The target was the Holliday junction branch migration complex subunit RuvA from the Patescibacteria group.

Target sequence: MISSLRGGLLRKKNSWIEVDVNGVGYGVNAPNGWISKLSLGQEIEVFTYMAVSENDISLYGLEKVEEVELFKLLISVSGIGPKSGILIFSDKSSQQIRQAIMEADVGFFEKIKGIGKKTAQRIIIDLKSKIGSQKEIDLKSEDVDWSQDELFMALVQLGFDKKEIRQAVAKVPEEVEKLEERIEWCLKVIR

Starting minibinder sequence: SKKAERAERRRLMRLVRKGIRRLKRFIKAQKKRVARATDAVMAAHDYPDDSFEMVRPYRAKRLLNFSIKVSAILRRFLKRAKQ

A model of the two together, with the target as the first chain:
Amino acid sequence: MISSLRGGLLRKKNSWIEVDVNGVGYGVNAPNGWISKLSLGQEIEVFTYMAVSENDISLYGLEKVEEVELFKLLISVSGIGPKSGILIFSDKSSQQIRQAIMEADVGFFEKIKGIGKKTAQRIIIDLKSKIGSQKEIDLKSEDVDWSQDELFMALVQLGFDKKEIRQAVAKVPEEVEKLEERIEWCLKVIR
Amino acid sequence: SKKAERAERRRLMRLVRKGIRRLKRFIKAQKKRVARATDAVMAAHDYPDDSFEMVRPYRAKRLLNFSIKVSAILRRFLKRAKQ
């Protein structure tokens, strides 16, 4: 089973890429939103789901391994095949997809080619309990830019709302660089 | 005035202690989340056993370690502020 590919991007088309892995070209179905960020010749890593049928072997690829996990959940729903599963990710993040499930946003899924109202409702019904449990665990870990937002993240964990955090962070002098000192500064000014 | 300074110091100390208690609860829950995410990967026979480095357990553990770091920062601050 092919679960990932690392190599040079040879070709890109609509919802499809070819990855050169040591001289072997692998065709992978992928979301257009991600493909648009890629340049030919770029070294990439693709996390894959291999669909095997009597007449075909196809690869479906996503930028992140946790997106493959959500992709597998989505295609487990009756009426969602792998091609439709890729379309759901076209310009949506895994957080947006999970949020739409939790909020029962039928319109979010209904807008996707090949997904009708009944199928959209089935996505929500089948996955809401599964995503709800995972959403509480993963929400902060998926949406955090660890390199840029450590101060913000720390203050969120302390229970401050985003408005309080933005106001406090704006008051931290630029010369204060250490996370410990930045947190201390924010705590003194936050109400 | 000295009274106002003591009151502000008390407010700050209460805020820090509340933060430490909140992080303690979060750290406890997050340890369980890391364990469950790891067990799910190991139980899923669709993945090789050596794939326990899957991004989901790794990110959950990274968040746990960050929370422990923030908790340590607050405890040091509390210790310094006491005298």
């Amino acid at each position: 089973m092919i679960s990932s590919l690392r190599g040079g991007l040879l070709r890109k088309k609509n919802s499809w890429i070819e990855v050169d892995v040591n001289g072997v070209g692998y065709g992978v179905n992928a979301p257009n939103g991600w493909i648009s960020k890629l340049s030919l010749g770029q070294e990439i890593e693709v996390f894959t789901y291999m669909a095997v049928s009597e007449n075909d072997i196809s690869l479906y690829g996503l930028e992140k391994v946790e997106e493959v996990e959500l992709f597998k959940l989505l295609i487990s729903v009756s009426g969602i095949g792998p091609k439709s599963g890729i379309l759901i990710f076209s310009d949506k993040s895994s957080q947006q997809i999970r949020q739409a499930i939790m909020e029962a946003d039928v319109g979010f899924f209904e807008k996707i080619k090949g997904i009708g109202k009944k199928t959209a409702q089935r996505i929500i019904i089948d996955l809401k309990s599964k995503i709800g449990s995972q959403k509480e665990i993963d929400l902060k870990s998926e949406d955090v830019d660890w390199s840029q937002d450590e101060l913000f993240m720390a203050l969120v964990q302390l229970g401050f709302d985003k408005k309080e955090i933005r106001q406090a962070v704006a008051k931290v002098p630029e010369e204060v660089e250490k996370l410990e000192e930045r947190i201390e500064w924010c705590l003194k000014v936050i109400r | 005035s000295k009274k106002a300074e003591r009151a502000e110091r008390r407010r700050l100390m209460r805020l820090v202690r509340k933060g430490i208690r909140r992080l303690k609860r979060f750290i406890k829950a997050q340890k369980k989340r890391v364990a469950r995410a790891t067990d799910a990967v190991m139980a899923a026979h669709d993945y090789p056993d050596d794939s326990f480095e899957m991004v989901r357990p790794y990110r959950a553990k990274r968040l746990l370690n960050f929370s422990i770091k923030v908790s340590a920062i607050l405890r040091r601050f509390l210790k310094r502020a006491k005298q």

All structures and binding effects described here were computed, and would need confirmation by experiment.

## Arg22Met

The predicted grip of the Arg22Met mutant on the target loosened sharply. Arg22, in the binder's first helix, had hydrogen-bonded to the backbone of target Gln157 and rested against Leu158 and Gly159. A methionine side chain cannot donate that bond, which may explain the loss, although the mutant could not be placed reliably on the target.

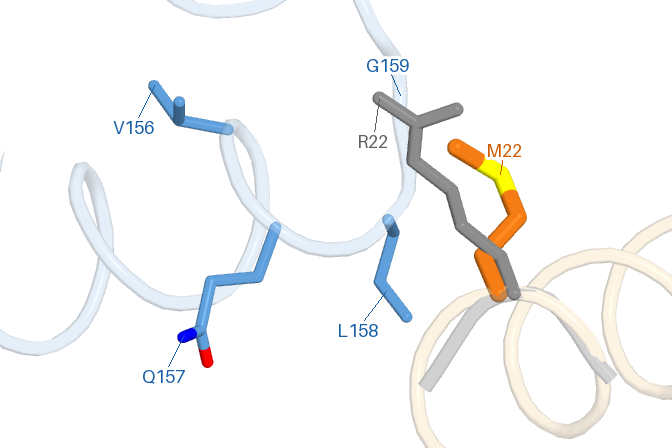
Arg22Met laid onto the earlier pose, with the old side chain in gray, the new one in orange and target Gln157, Leu158 and Gly159 in blue. Dashes in these pictures mark polar contacts in a single prediction; some don't hold up in repeat predictions, and the text doesn't count them.

## Phe66Leu

For the Phe66Leu mutant, predicted binding deteriorated. In the second helix, Phe66 had spanned target Glu150, Met153, Ala154 and Gln157. No dependable complex emerged with leucine, which is also hydrophobic but was perhaps too small to cover this helical surface.

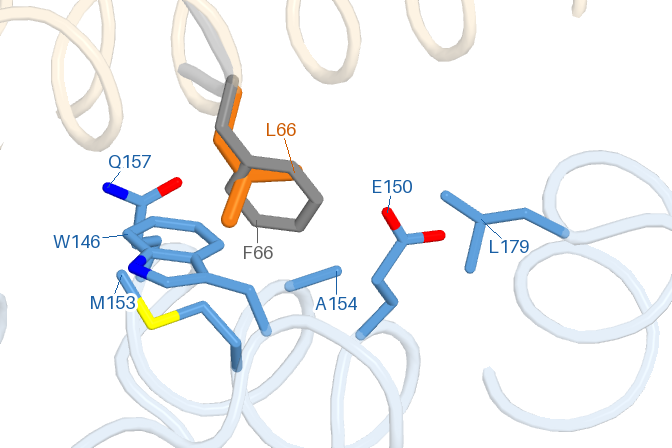
Phe66Leu on the earlier pose, beside target Glu150, Met153, Ala154 and Gln157.

## Tyr47Ile

With Tyr47Ile, the binder was expected to bind the target worse. Tyr47 lay in a binder loop without lasting target contact, and the mutant's placement was uncertain, so the contacts did not explain the decline.

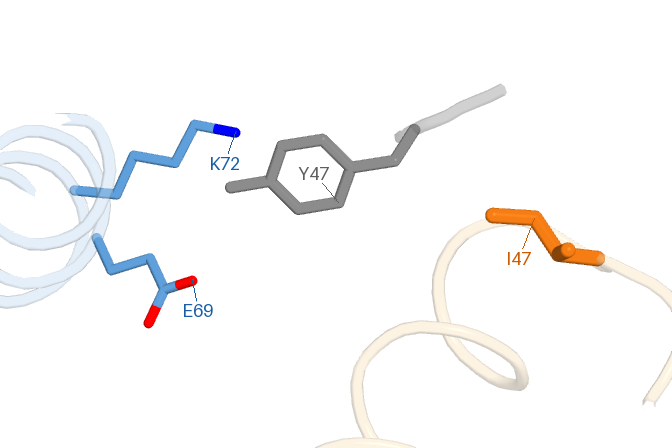
Tyr47Ile on the earlier pose, with target Glu69 and Lys72.

## Arg59Gly

The modelled grip of the Arg59Gly mutant loosened greatly. Arg59, in the second helix, had only grazed target Ser141, and the mutant had no well-defined binding mode. So light a contact hardly explained the loss, though glycine's flexibility may have destabilized the helix.

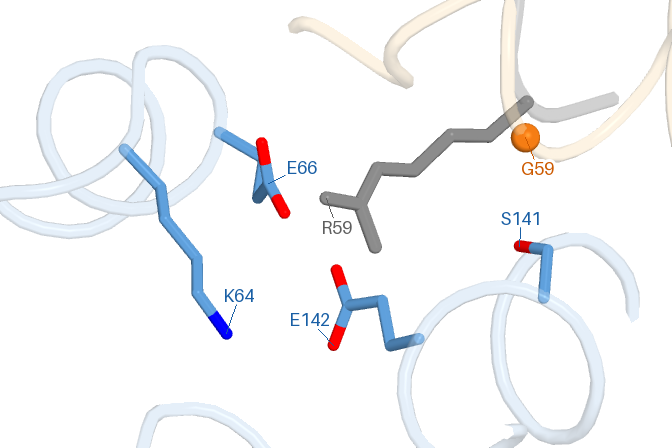
Arg59Gly on the earlier pose, with target Lys64, Glu66, Ser141 and Glu142.

## Val16Ser

For the Val16Ser mutant, computed binding improved, making it the best design so far. Both side chains merely brushed target Leu187 from the first helix, but the binder shifted. Its Leu12, Leu15 and Phe77 gained packing against target Glu184, Leu187 and Glu180, respectively, while its Arg11 lost a hydrogen bond to the backbone of target Ile190. The smaller serine may have helped indirectly, by letting other residues settle closer.

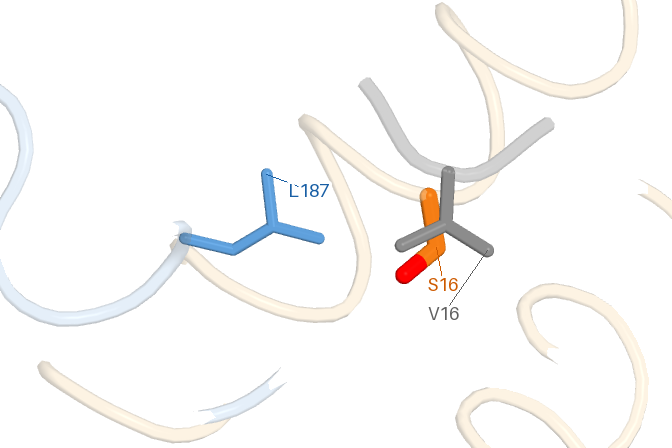
Val16Ser beside target Leu187.

## Ser67Leu

With Ser67Leu added to Val16Ser, the binder was predicted to bind far worse. Ser67, in the second helix, had hydrogen-bonded to target Gln157, and no convincing complex was found with leucine. In this background, the lost hydroxyl or the added bulk may have been hard to accommodate.

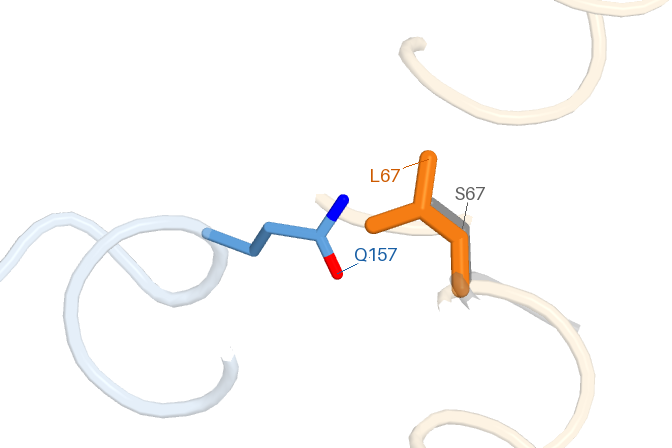
Ser67Leu on the earlier pose, next to target Gln157.

## Lys69Asn

The computed grip of the Lys69Asn mutant loosened markedly. From the second helix, Lys69 had just reached target Glu150 and Leu179. The mutant could not be positioned with confidence, but the shorter, neutral asparagine plausibly gave up a useful attraction to the glutamate.

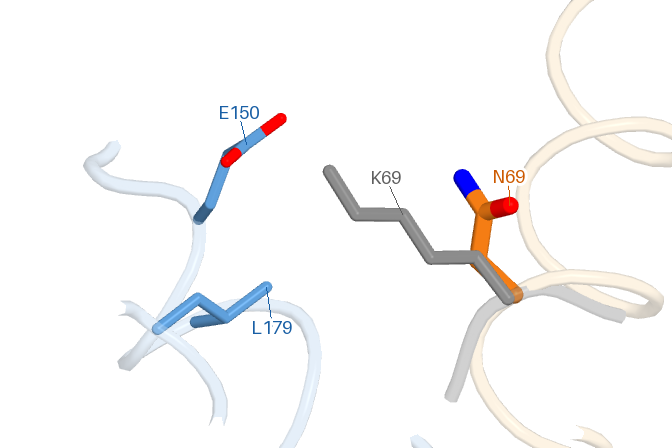
Lys69Asn on the earlier pose, with target Glu150 and Leu179.

## Arg59Ile + Arg76Met + Arg80Pro

For Arg59Ile + Arg76Met + Arg80Pro, predicted binding deteriorated severely, leaving no reliable complex. Along the second helix, Arg59 had only skimmed target Ser141, whereas Arg76 had formed a salt bridge with target Glu180, and Arg80 with both Glu180 and Glu184. Losing these charge pairs was a likely cause, and proline may have distorted the helix, but the swaps were not tested separately.

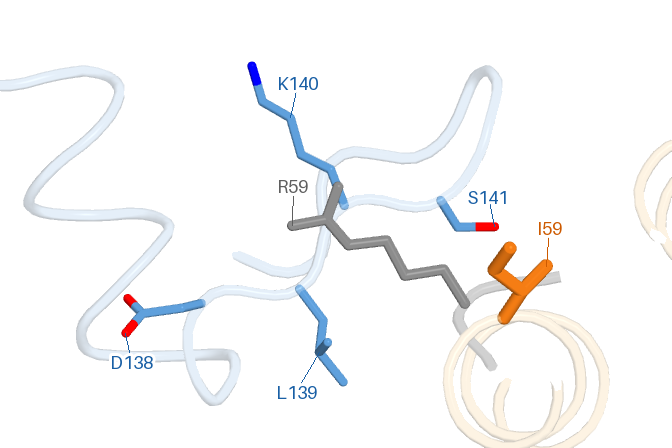
Arg59Ile on the earlier pose, with target Asp138, Leu139, Lys140 and Ser141.

## Phe52Pro + Ser67Leu + Phe77Ile

With Phe52Pro + Ser67Leu + Phe77Ile, the binder was expected to bind better, and all three second-helix swaps joined Val16Ser in the best design so far. Pro52 lightly touched target Ser133, whereas Phe52 had lacked a steady partner. Leu67 packed against target Gln157 in place of serine's hydrogen bond. Ile77 kept only Glu184 from the target patch that Phe77 had covered, which also included Glu180, Ile183 and Leu187.

As the binder shifted, its Arg11 regained the bond to target Ile190, and its Leu12 and Arg76 added packing against target Lys188 and Glu180, respectively. No single swap could be credited. Since Ser67Leu had been harmful without the other two, its effect apparently depended on its surroundings.

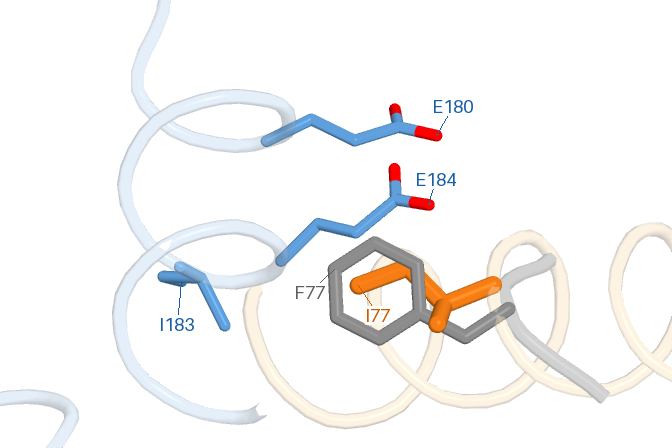
Phe77Ile with target Glu180, Ile183 and Glu184, the old binder laid onto the new pose.

## Phe26Lys

The predicted grip of the Phe26Lys mutant tightened, and it became the best design so far. The binder moved, yet both residues made only glancing contact with target Gln157 from the first helix. Lysine may have suited the edge of the interface better than an aromatic ring, but the contacts gave no clear reason.

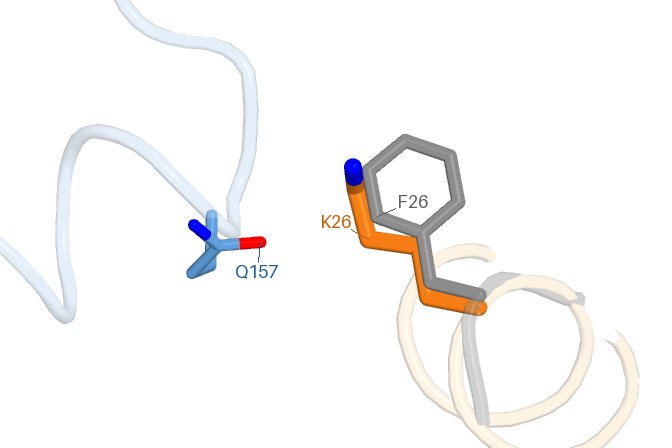
Phe26Lys near target Gln157, overlaid in the new pose.

## Glu8Phe + Lys26His + Arg59Asn

For Glu8Phe + Lys26His + Arg59Asn, modelled binding deteriorated. In the first helix, Phe8 still lay against target Lys188 but could not reproduce glutamate's salt bridge. His26 gained a hydrogen bond to target Gln157, while binder position 59 had no stable contact before or after. Elsewhere, binder Arg11 lost its bond to the backbone of target Leu187, and Leu23 its packing against target Gln157. Together, these losses seemingly outweighed the new bond and a new contact between Ile77 and target Ile183.

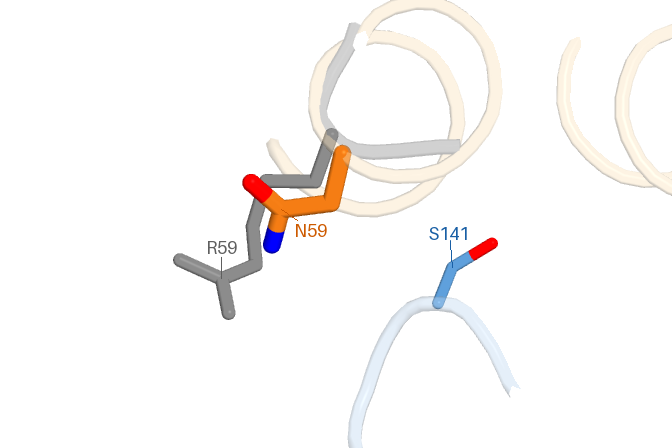
Arg59Asn with target Ser141, overlaid in the new pose.

## Lys26Asn + Val55Phe + Ile73Val

With Lys26Asn + Val55Phe + Ile73Val, the binder was predicted to bind worse. Asn26, like lysine, scarcely reached target Gln157. In the second helix, Phe55 lost valine's faint contact with target Gln134, and Val73 retained target Glu180 and Ile183 but no longer met Leu179. Shortening this hydrophobic side chain may have contributed, though its effect was not isolated.

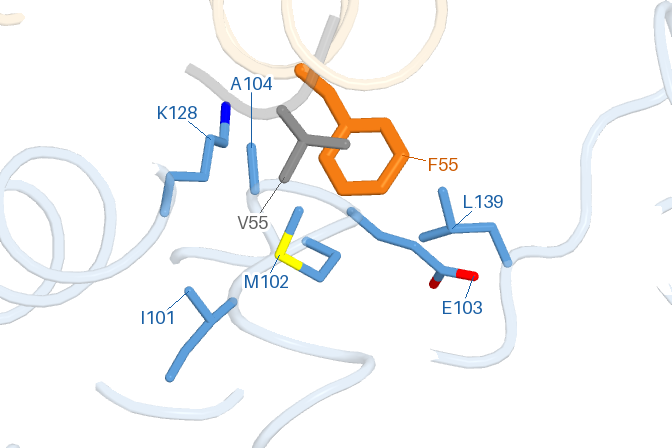
Val55Phe with target Ile101 to Ala104, Lys128 and Leu139, overlaid in the new pose.

## Leu12Tyr + Lys26Asn + Arg59Lys

The computed grip of the Leu12Tyr + Lys26Asn + Arg59Lys mutant loosened. Tyr12, in the first helix, kept leucine's contacts with target Leu187 and Lys188 but lost Glu184, and binder Arg11 lost its bond to the Leu187 backbone. Asn26 still grazed target Gln157, and Lys59 gained packing against target Leu139. The bulkier tyrosine may have displaced the helix, although removing Lys26 could also have mattered.

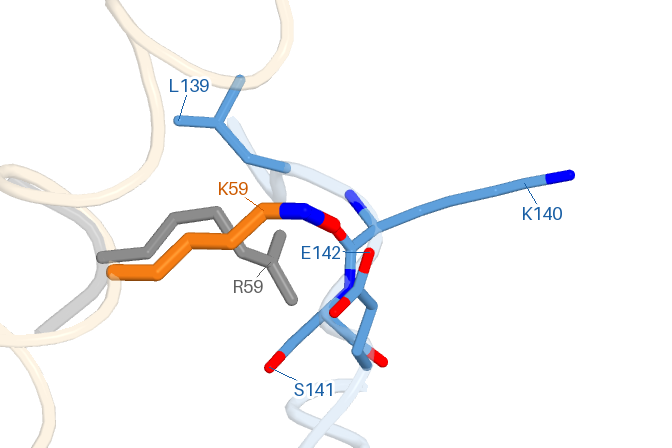
Arg59Lys with target Leu139 to Glu142, overlaid in the new pose.

## Leu12Trp + Leu23Tyr + Arg80Leu

For Leu12Trp + Leu23Tyr + Arg80Leu, predicted binding deteriorated greatly, and the binder adopted a different pose. Trp12 stayed on target Leu187 but exchanged Glu184 and Lys188 for Phe160. Tyr23, also in the first helix, kept target Gln157 and lost Leu158. Leu80 lay against target Ile183 and Glu184, without arginine's salt bridges to Glu180 and Glu184. Larger rings and a missing charge may jointly have disfavored the earlier arrangement.

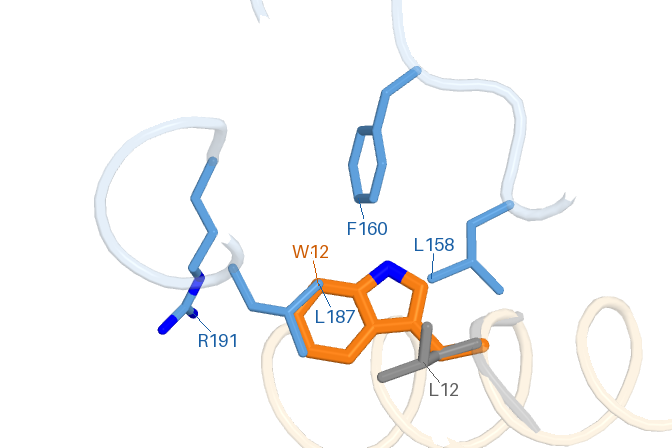
Leu12Trp with target Leu158, Phe160, Leu187 and Arg191, overlaid in the new pose.

## Ile73Arg

With Ile73Arg, the binder was expected to bind worse. Isoleucine had fitted against target Leu179, Glu180 and Ile183, whereas arginine met only Glu180 and formed no salt bridge. Binder Ile77 gained packing against target Glu180 and Ile183, apparently without making up the loss. Despite the nearby acid, this site seemed to prefer a hydrophobic side chain.

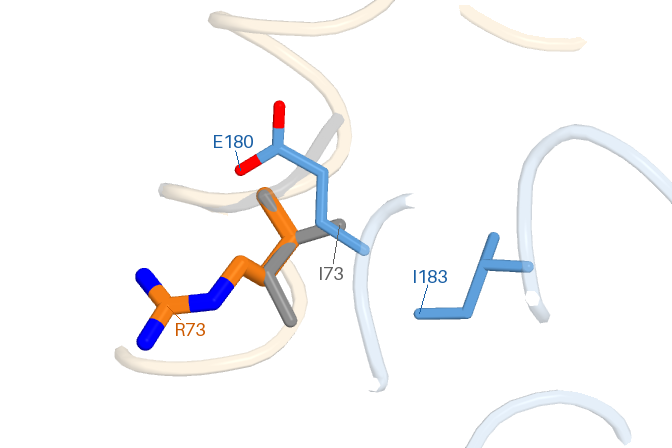
Ile73Arg with target Glu180 and Ile183, overlaid in the new pose.

## Leu23Arg + Pro52Ala + Leu63Arg

The modelled grip of the Leu23Arg + Pro52Ala + Leu63Arg mutant loosened sharply. Arg23 hydrogen-bonded to target Gln157 and the Ala154 backbone but gave up leucine's contact with Leu158. In the second helix, neither residue at position 52 touched the target consistently, and Arg63 lost leucine's marginal contact with target Gln157. Binder Arg62 and Leu67 also came away from target Trp146 and Gln157, respectively. The new hydrogen bonds appeared insufficient to replace the lost packing.

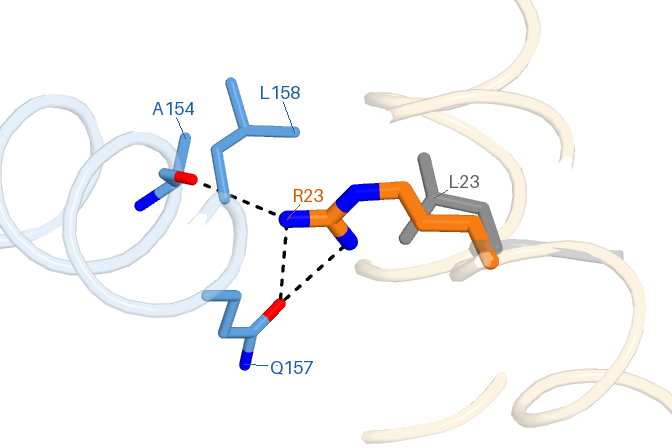
Leu23Arg with target Ala154, Gln157 and Leu158, overlaid in the new pose.

## What the predictions favored

The best design overall carried Val16Ser + Phe26Lys + Phe52Pro + Ser67Leu + Phe77Ile and was predicted to bind far better than the starting design, through a confidently modelled interface.

Final sequence: SKKAERAERRRLMRLSRKGIRRLKRKIKAQKKRVARATDAVMAAHDYPDDSPEMVRPYRAKRLLNFLIKVSAILRRILKRAKQ

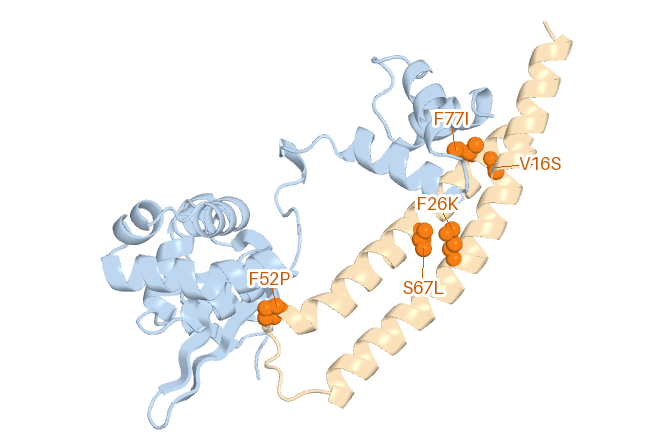
The final complex, with the target in pale blue, the binder in pale orange and side chains that differ from the start as orange spheres.

The predictions favored hydrophobic packing against two target helices. Binder Leu23, Phe66, Leu67, Val70 and Leu74 covered the target around Ala154, Gln157 and Leu158, while binder Leu12, Leu15, Ile73 and Ile77 lined the target from Leu179 to Lys188. Complementary charges bordered this core: binder Glu8 paired with target Lys188, Lys69 with target Glu150, Arg76 with target Glu180, and Arg80 with target Glu180 and Glu184. Binder Arg11 hydrogen-bonded to the target backbone, and Arg22 and Arg62 added packing.

Single swaps supported a small serine at binder position 16, arginine at 22, lysine at 26 and 69, an aromatic ring at 66 and a branched hydrophobic residue at 73. They argued against isoleucine at 47 and glycine at 59, despite little target contact there. Less certainly, because the swaps came in groups, the predictions disfavored large rings at 12 and 23, arginine at 23 and 63, and removal of the charges at 8, 76 and 80.